Editing an antibody against a FlgD/Vpr Ig-like domain

The starting design is an antibody Fv that sits across several loops and neighbouring strands of its target, a FlgD/Vpr Ig-like domain-containing protein. The structures here are computed, and every effect comes from a model's assessment of the interface, with nothing measured.

Target: MSGRGLRYYLGYPEPNPSRGKVMVEYSVPEDVKVRLGVYDVAGRRVRDLVSGRVKAGIHRLEWDRRDVRGRLLPSGVYFLRLEAGEFRKTRKLLLLGR

Starting Fv: VH: QVQLQQWGAGLLKPSETLSLTCAVYGGSFSNSAWSWIRQPPGKGLEWIGEIRSRGLAAYNPSLKSRVTISVDTSKNQFSLKLSSVTAADTAVYYCARLRVLDIPEGSGNWGQGTLVTVSS VL: DVVMTQSPLSLPVTPGEPASISCRSSQSLVATDGNNDLDWYLQKPGQSPQLLIYLASNRASGVPDRFSGSGSGTDFTLKISRVEAEDVGVYYCMQDLYNPNTFGQGTKVEIK

Numbering runs sequentially along each chain. Antibody residues are marked VH or VL, and all others belong to the target. CDR-H2 reaches from Glu30 and Val32 to Tyr8 and the Ala84 to Glu86 turn. CDR-H3 lies by Arg53, CDR-L1 meets Val50 and Ser51, and CDR-L3 faces Lys33, Arg35, Ser51 and Arg53. Each mutant is built on the best design so far, the template, and compared with it.

1. What does VL N101Y do? VL Asn101, in CDR-L3, hydrogen bonds to Lys33. Prediction: the modelled interface deteriorates sharply, and no reliable pose emerges. A tyrosine ring is probably too bulky to stand in for the small amide beside this lysine.

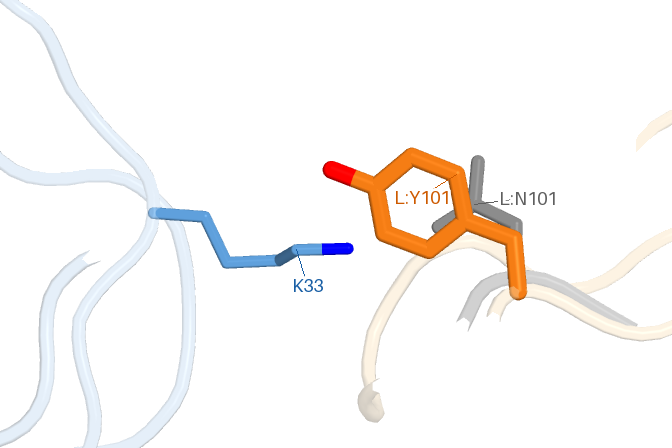
VL N101Y overlaid on the template's pose near Lys33, with the old side chain gray, the new one orange and target residues blue. Here and below, any dashes link polar atoms that lie close in one sampled model; only those that persist from model to model count as bonds in the text.

2. How does VL L97E fare? VL Leu97, also in CDR-L3, rests against Ser51. Prediction: the effect is positive, and this becomes the template. VL Glu97 lies against Gly52 and Arg53 and hydrogen bonds to the Arg53 backbone. VL Tyr98 gains contact with Ser51 and Gly52, while VL Thr32 leaves Val50. The benefit may come from this reseating of the loops more than from the charge.

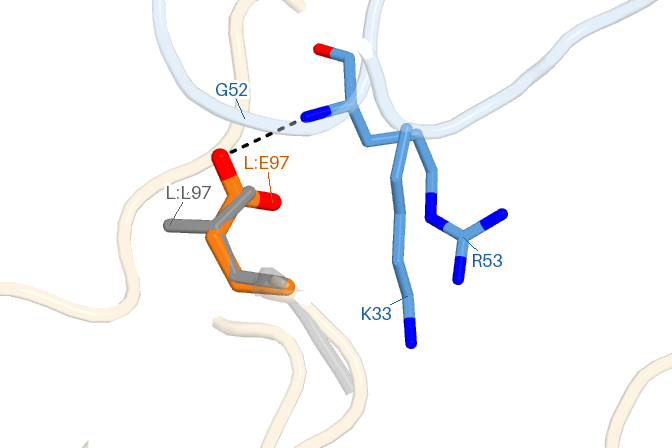
VL L97E near Lys33, Gly52 and Arg53, with the old binder overlaid on the new pose.

3. What follows from VH L56V? VH Leu56, in CDR-H2, nestles against Tyr8, Ala84 and Phe87. Prediction: the effect is negative. Valine keeps only Tyr8, and seems too short to span this hydrophobic patch.

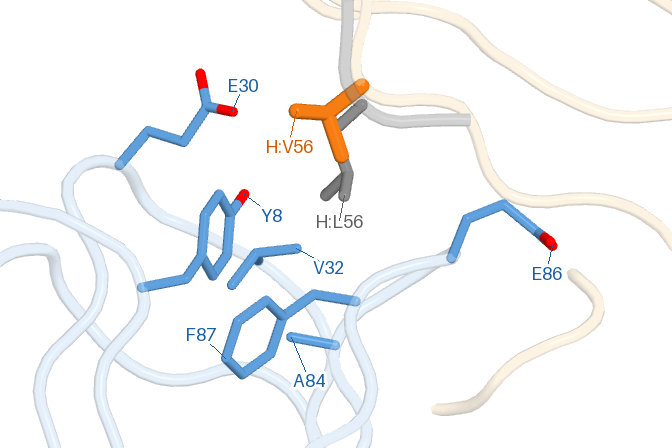
VH L56V with Tyr8, Ala84 and Phe87.

4. What about VH R54K + VL Y98Q? VH Arg54, in CDR-H2, leans on Pro29. VL Tyr98, in CDR-L3, lies against Ser51 and Gly52, and its backbone hydrogen bonds to Lys33. Prediction: the modelled interface improves, and both edits carry forward. VH Lys54 has no settled contact, VL Gln98 hydrogen bonds to Ser51's side chain and backbone, and CDR-L1 gains contacts with Arg53 and Val54. Glutamine plausibly suits this polar strand, though the pair does not separate the edits.

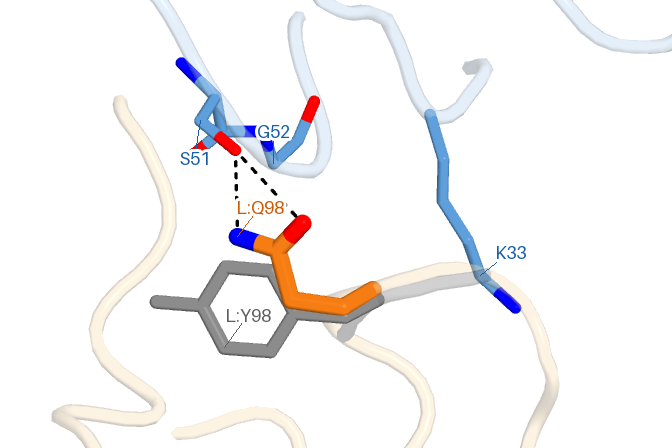
VL Y98Q with Lys33, Ser51 and Gly52.

5. How does VH L101W + VL D96S turn out? VH Leu101, in CDR-H3, only grazes Asp31, while VL Asp96, in CDR-L3, forms a salt bridge with Lys33. Prediction: the effect is strongly negative, with no dependable pose. The lost charge, the large indole or both could be responsible.

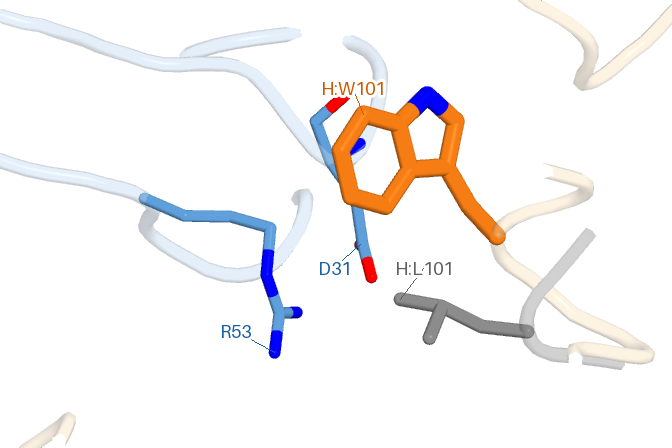
VH L101W overlaid on the template's pose near Asp31 and Arg53.

6. What happens with VH R52G? VH Arg52, in CDR-H2, contacts Glu30 and Val32, salt bridges to Glu30 and hydrogen bonds to the Asp31 backbone. Prediction: the modelled interface improves, giving a new template. Glycine hardly reaches Glu30, but the pose shifts. VH Ser53 now hydrogen bonds to Glu30 and VH Glu50 pairs with Arg53, while CDR-L1 gives up contacts with Arg53. Removing a well-connected side chain apparently lets its neighbours find a better fit.

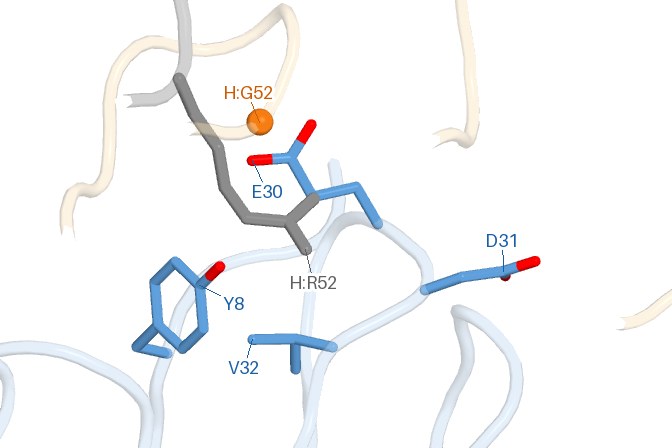
VH R52G with Glu30, Asp31 and Val32.

7. What does VH L56V do in this pose? VH Leu56 still touches Tyr8, Ala84 and Phe87. Prediction: the modelled interface deteriorates. Valine again reaches only Tyr8, which suggests that leucine's length matters in either pose.

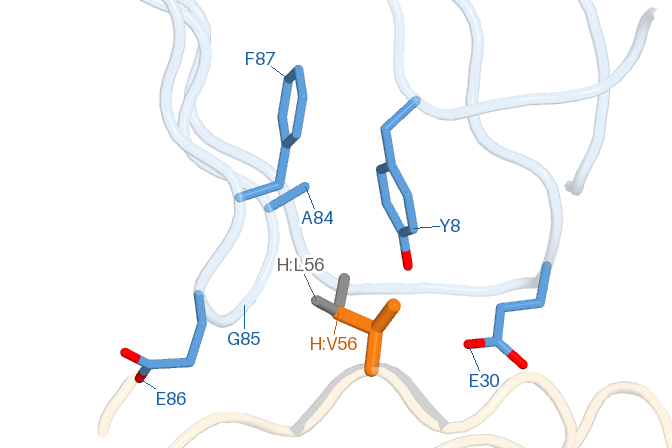
VH L56V beside Tyr8, Ala84, Glu86 and Phe87.

8. Where does VH G52P lead? VH Gly52 just brushes Glu30. Prediction: the effect is negative. Proline adds contact with Glu30 and Val32, but the VH Ser53 backbone loses its hydrogen bond to Glu30 and VH Lys54 leaves Pro29. The rigid ring may bend CDR-H2 out of its preferred shape.

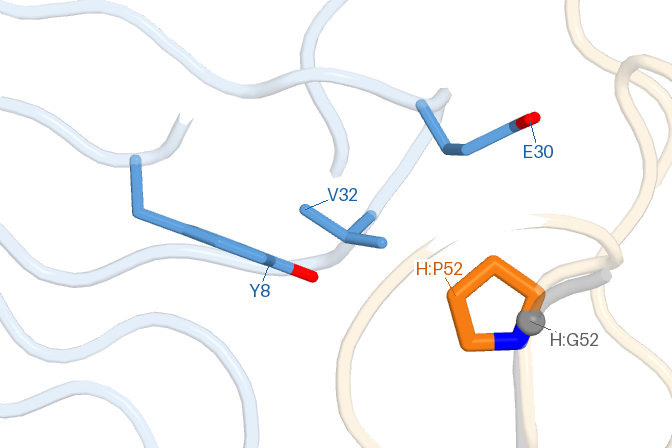
VH G52P with Tyr8, Glu30 and Val32.

9. What comes of VH G52L + VL D96L? VH Gly52 skims Glu30, and VL Asp96 salt bridges to Lys33 and Arg53. Prediction: the modelled interface deteriorates badly, and the model cannot place the antibody with confidence. Both edits put hydrophobic groups beside charged target residues, so either could be at fault.

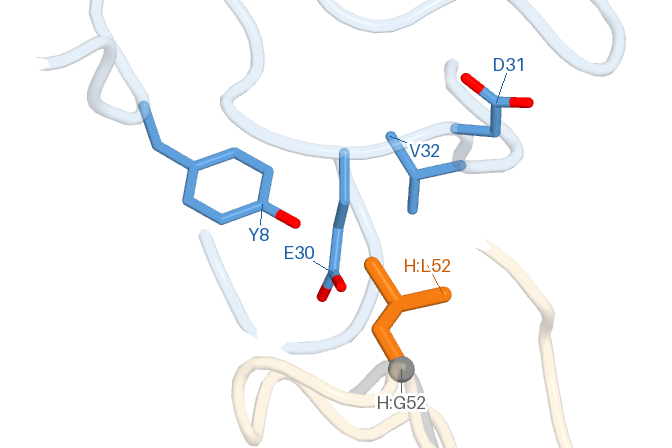
VH G52L overlaid on the template's pose near Glu30, Asp31 and Val32.

10. How does VL E97L play out? VL Glu97 now hydrogen bonds to Ser51. Prediction: the effect is positive, and the mutant takes over as template. The restored leucine rests on Ser51, VH Leu56 adds contact with Glu86, and the VL Gln98 backbone loses a hydrogen bond to Lys33. The contacts do not clearly explain the gain. Since the opposite edit helped earlier, the preference here likely depends on the surrounding residues and pose.

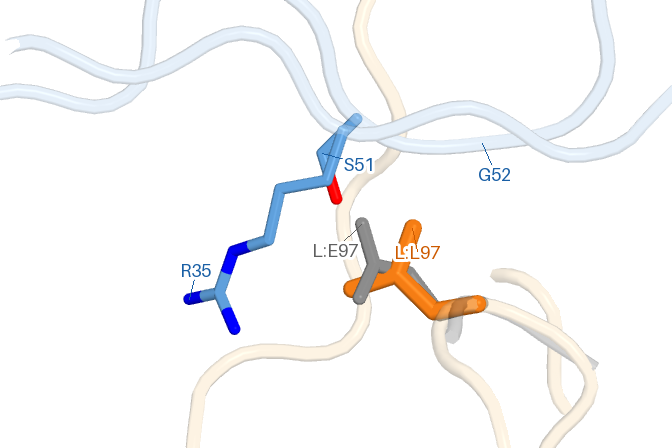
VL E97L with Arg35, Ser51 and Gly52.

11. What is the effect of VH G52E? VH Gly52 sits at the edge of contact with Glu30. Prediction: strongly negative, with no credible pose. A carboxylate here would probably be repelled by Glu30 and Asp31.

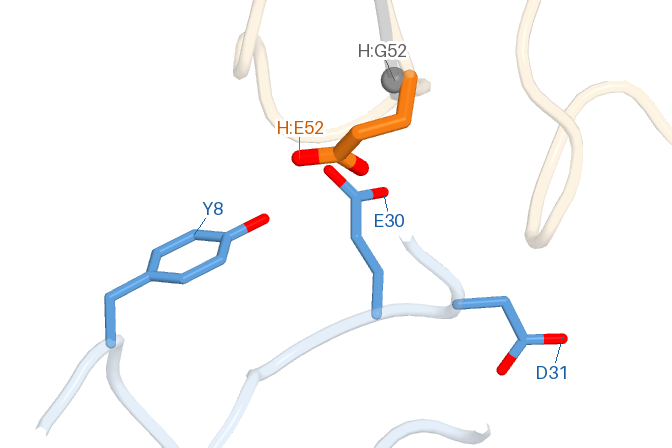
VH G52E overlaid on the template's pose near Tyr8, Glu30 and Asp31.

12. What does VH K54V change? VH Lys54 lies along Pro29 and Glu30, and its backbone hydrogen bonds to Glu30. Prediction: the modelled interface deteriorates markedly. Valine keeps those contacts, and VH Leu56 loses Ala84, which hardly explains so large a drop. A long, positive side chain may suit this acidic loop better than a short, branched one.

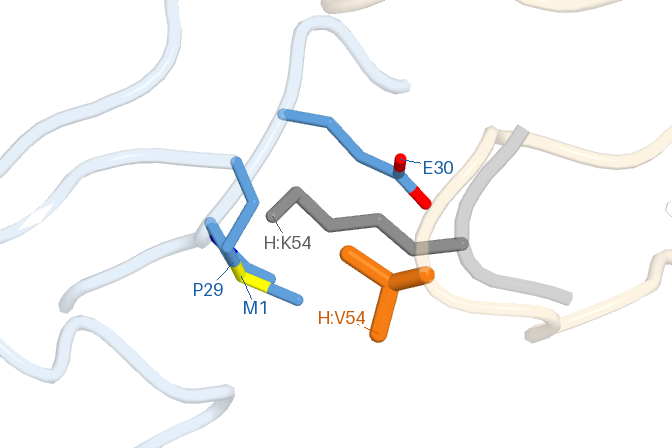
VH K54V with Met1, Pro29 and Glu30.

13. And VH G52D? The template's VH Gly52 has only its faint contact with Glu30. Prediction: the effect is heavily negative, and the pose is left uncertain. Aspartate fares like glutamate despite being shorter, pointing to charge as a likely cause.

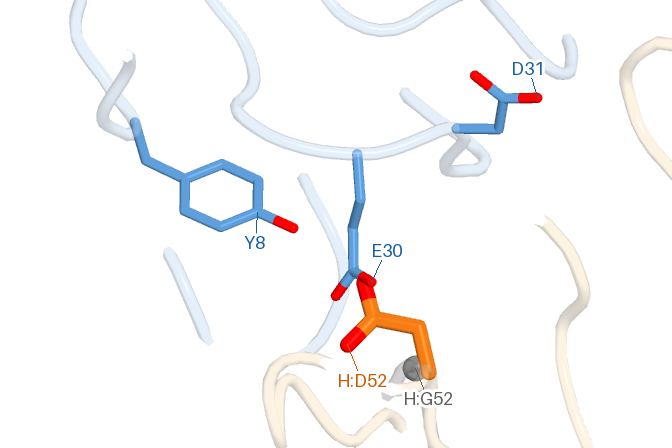
VH G52D overlaid on the template's pose near Tyr8, Glu30 and Asp31.

14. How does VH L101G + VL D96N compare? VH Leu101 now nestles among Asp31, Arg53, Val54 and Lys55. VL Asp96 salt bridges to Lys33 and Arg53. Prediction: the modelled interface deteriorates steeply. Glycine retains just a glancing contact with Arg53, and asparagine offers a hydrogen bond to Lys33 in place of the salt bridges. Packing and charge vanish together, so their shares are unknown. Still, every mutant lacking VL Asp96 has fared very poorly, which hints that its charge matters.

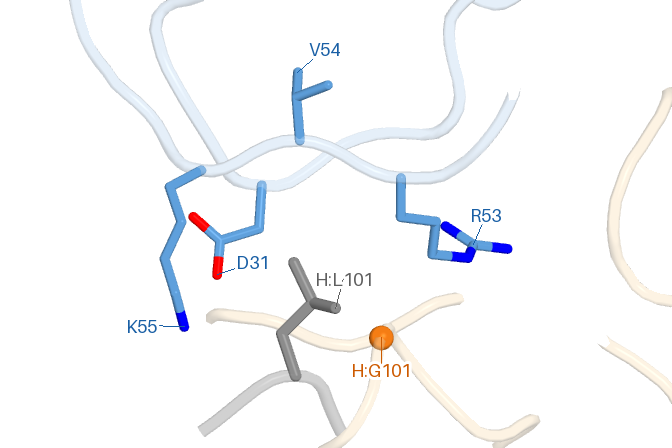
VH L101G with Asp31, Arg53, Val54 and Lys55.

15. What does VH K54R bring? VH Lys54 contacts Pro29 and Glu30. Prediction: the effect is about neutral, and the template stays. Arginine touches the same residues and hydrogen bonds to the Gly3 backbone. Either long, basic residue seems to serve, which indirectly suggests that VL Y98Q drove the gain in mutant 4.

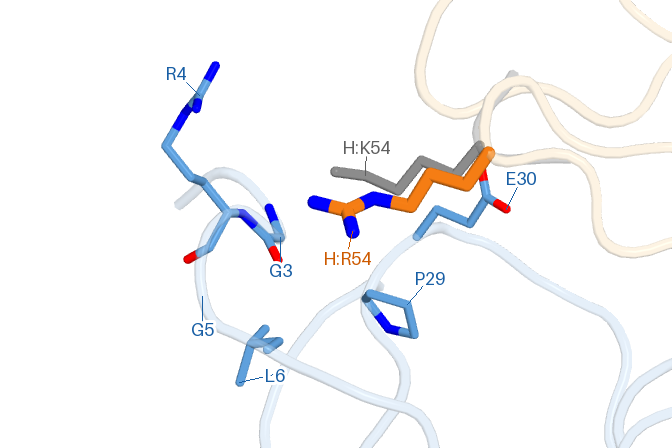
VH K54R with Gly3, Pro29 and Glu30.

16. What results from VH L56V + VL Q98L? VH Leu56 touches Tyr8, Ala84, Glu86 and Phe87, and VL Gln98 now hydrogen bonds to Arg35. Prediction: the effect is negative. Valine is left with Tyr8, while VL Leu98 lies against Arg35 without the hydrogen bond. VH L56V was unfavorable alone, so the part played by VL Q98L is unclear.

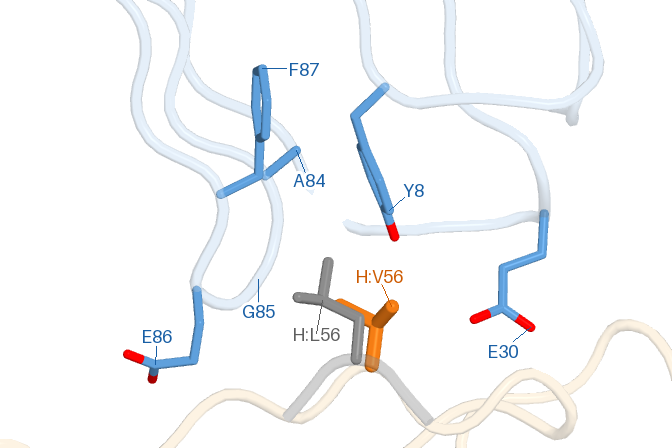
VH L56V near Tyr8, Ala84, Glu86 and Phe87.

17. How does VH G52A + VH L101M do? VH Gly52 grazes Glu30, and VH Leu101 contacts Asp31, Arg53, Val54 and Lys55. Prediction: the modelled interface holds roughly steady, and the template is kept. Alanine meets Glu30, and methionine keeps leucine's partners. VH Asn31 gains hydrogen bonds to Asp31, while VH Ser53 loses one to Glu30. Both edits are conservative and appear tolerated, though opposing effects could cancel.

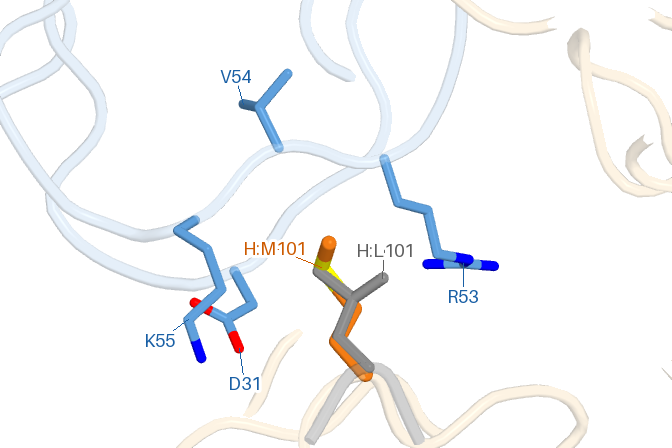
VH L101M with Asp31, Arg53, Val54 and Lys55.

18. What happens with VH N31F? VH Asn31, in CDR-H1, lightly touches Glu30 and Asp31. Prediction: the modelled interface deteriorates severely, with no trustworthy pose. A large hydrophobic ring probably fits poorly against this acidic loop.

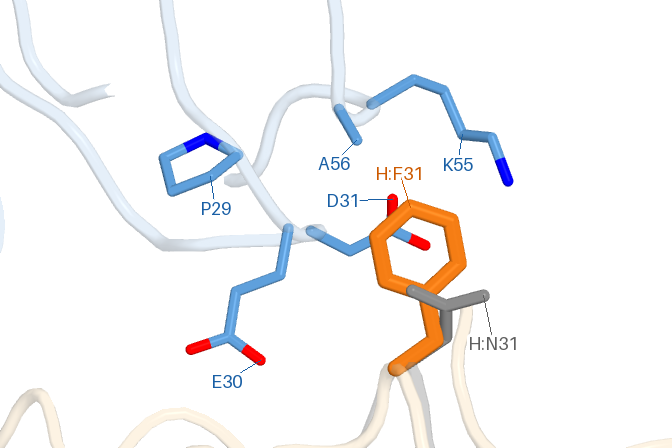
VH N31F overlaid on the template's pose near Pro29, Glu30 and Asp31.

The best design overall is mutant 10. With VL Leu97 restored, it differs from the start by VH R52G + VH R54K + VL Y98Q. Its predicted interface is far better than the starting one and is modelled with confidence.

Final Fv: VH: QVQLQQWGAGLLKPSETLSLTCAVYGGSFSNSAWSWIRQPPGKGLEWIGEIGSKGLAAYNPSLKSRVTISVDTSKNQFSLKLSSVTAADTAVYYCARLRVLDIPEGSGNWGQGTLVTVSS VL: DVVMTQSPLSLPVTPGEPASISCRSSQSLVATDGNNDLDWYLQKPGQSPQLLIYLASNRASGVPDRFSGSGSGTDFTLKISRVEAEDVGVYYCMQDLQNPNTFGQGTKVEIK

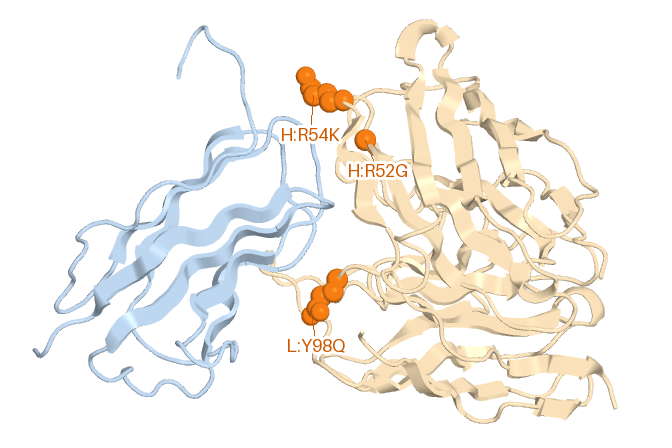
The final complex, with the target pale blue, the antibody pale orange and side chains that differ from the start as orange spheres.

So what does this target want? Along the Pro29 to Val32 loop, the predictions favor glycine, or perhaps alanine, at VH 52, with VH Ser53 hydrogen bonding to Glu30 and lysine or arginine at VH 54. The Tyr8, Ala84 and Phe87 patch favors leucine's reach at VH 56, while VH Ala57 and VH Lys64 engage Glu86.

On the basic side, the favored design meets Lys33 and Arg53 with VL Asp96, Arg53 with VH Glu50, and Lys55 with VH Asp102. Amides at VL 98, 99 and 101 hydrogen bond to Arg35 or Lys33. Leucine, or possibly methionine, at VH 101 lies among Asp31 and Arg53 to Lys55, and VL Thr32 pairs with the Ser51 backbone. The choice at VL 97 depends on context.

The predictions argue against acids or proline at VH 52, valine at VH 54 or 56, and aromatic rings at VH 31 or VL 101. Removing the charge at VL 96 also looks risky, though it was only tried alongside other edits.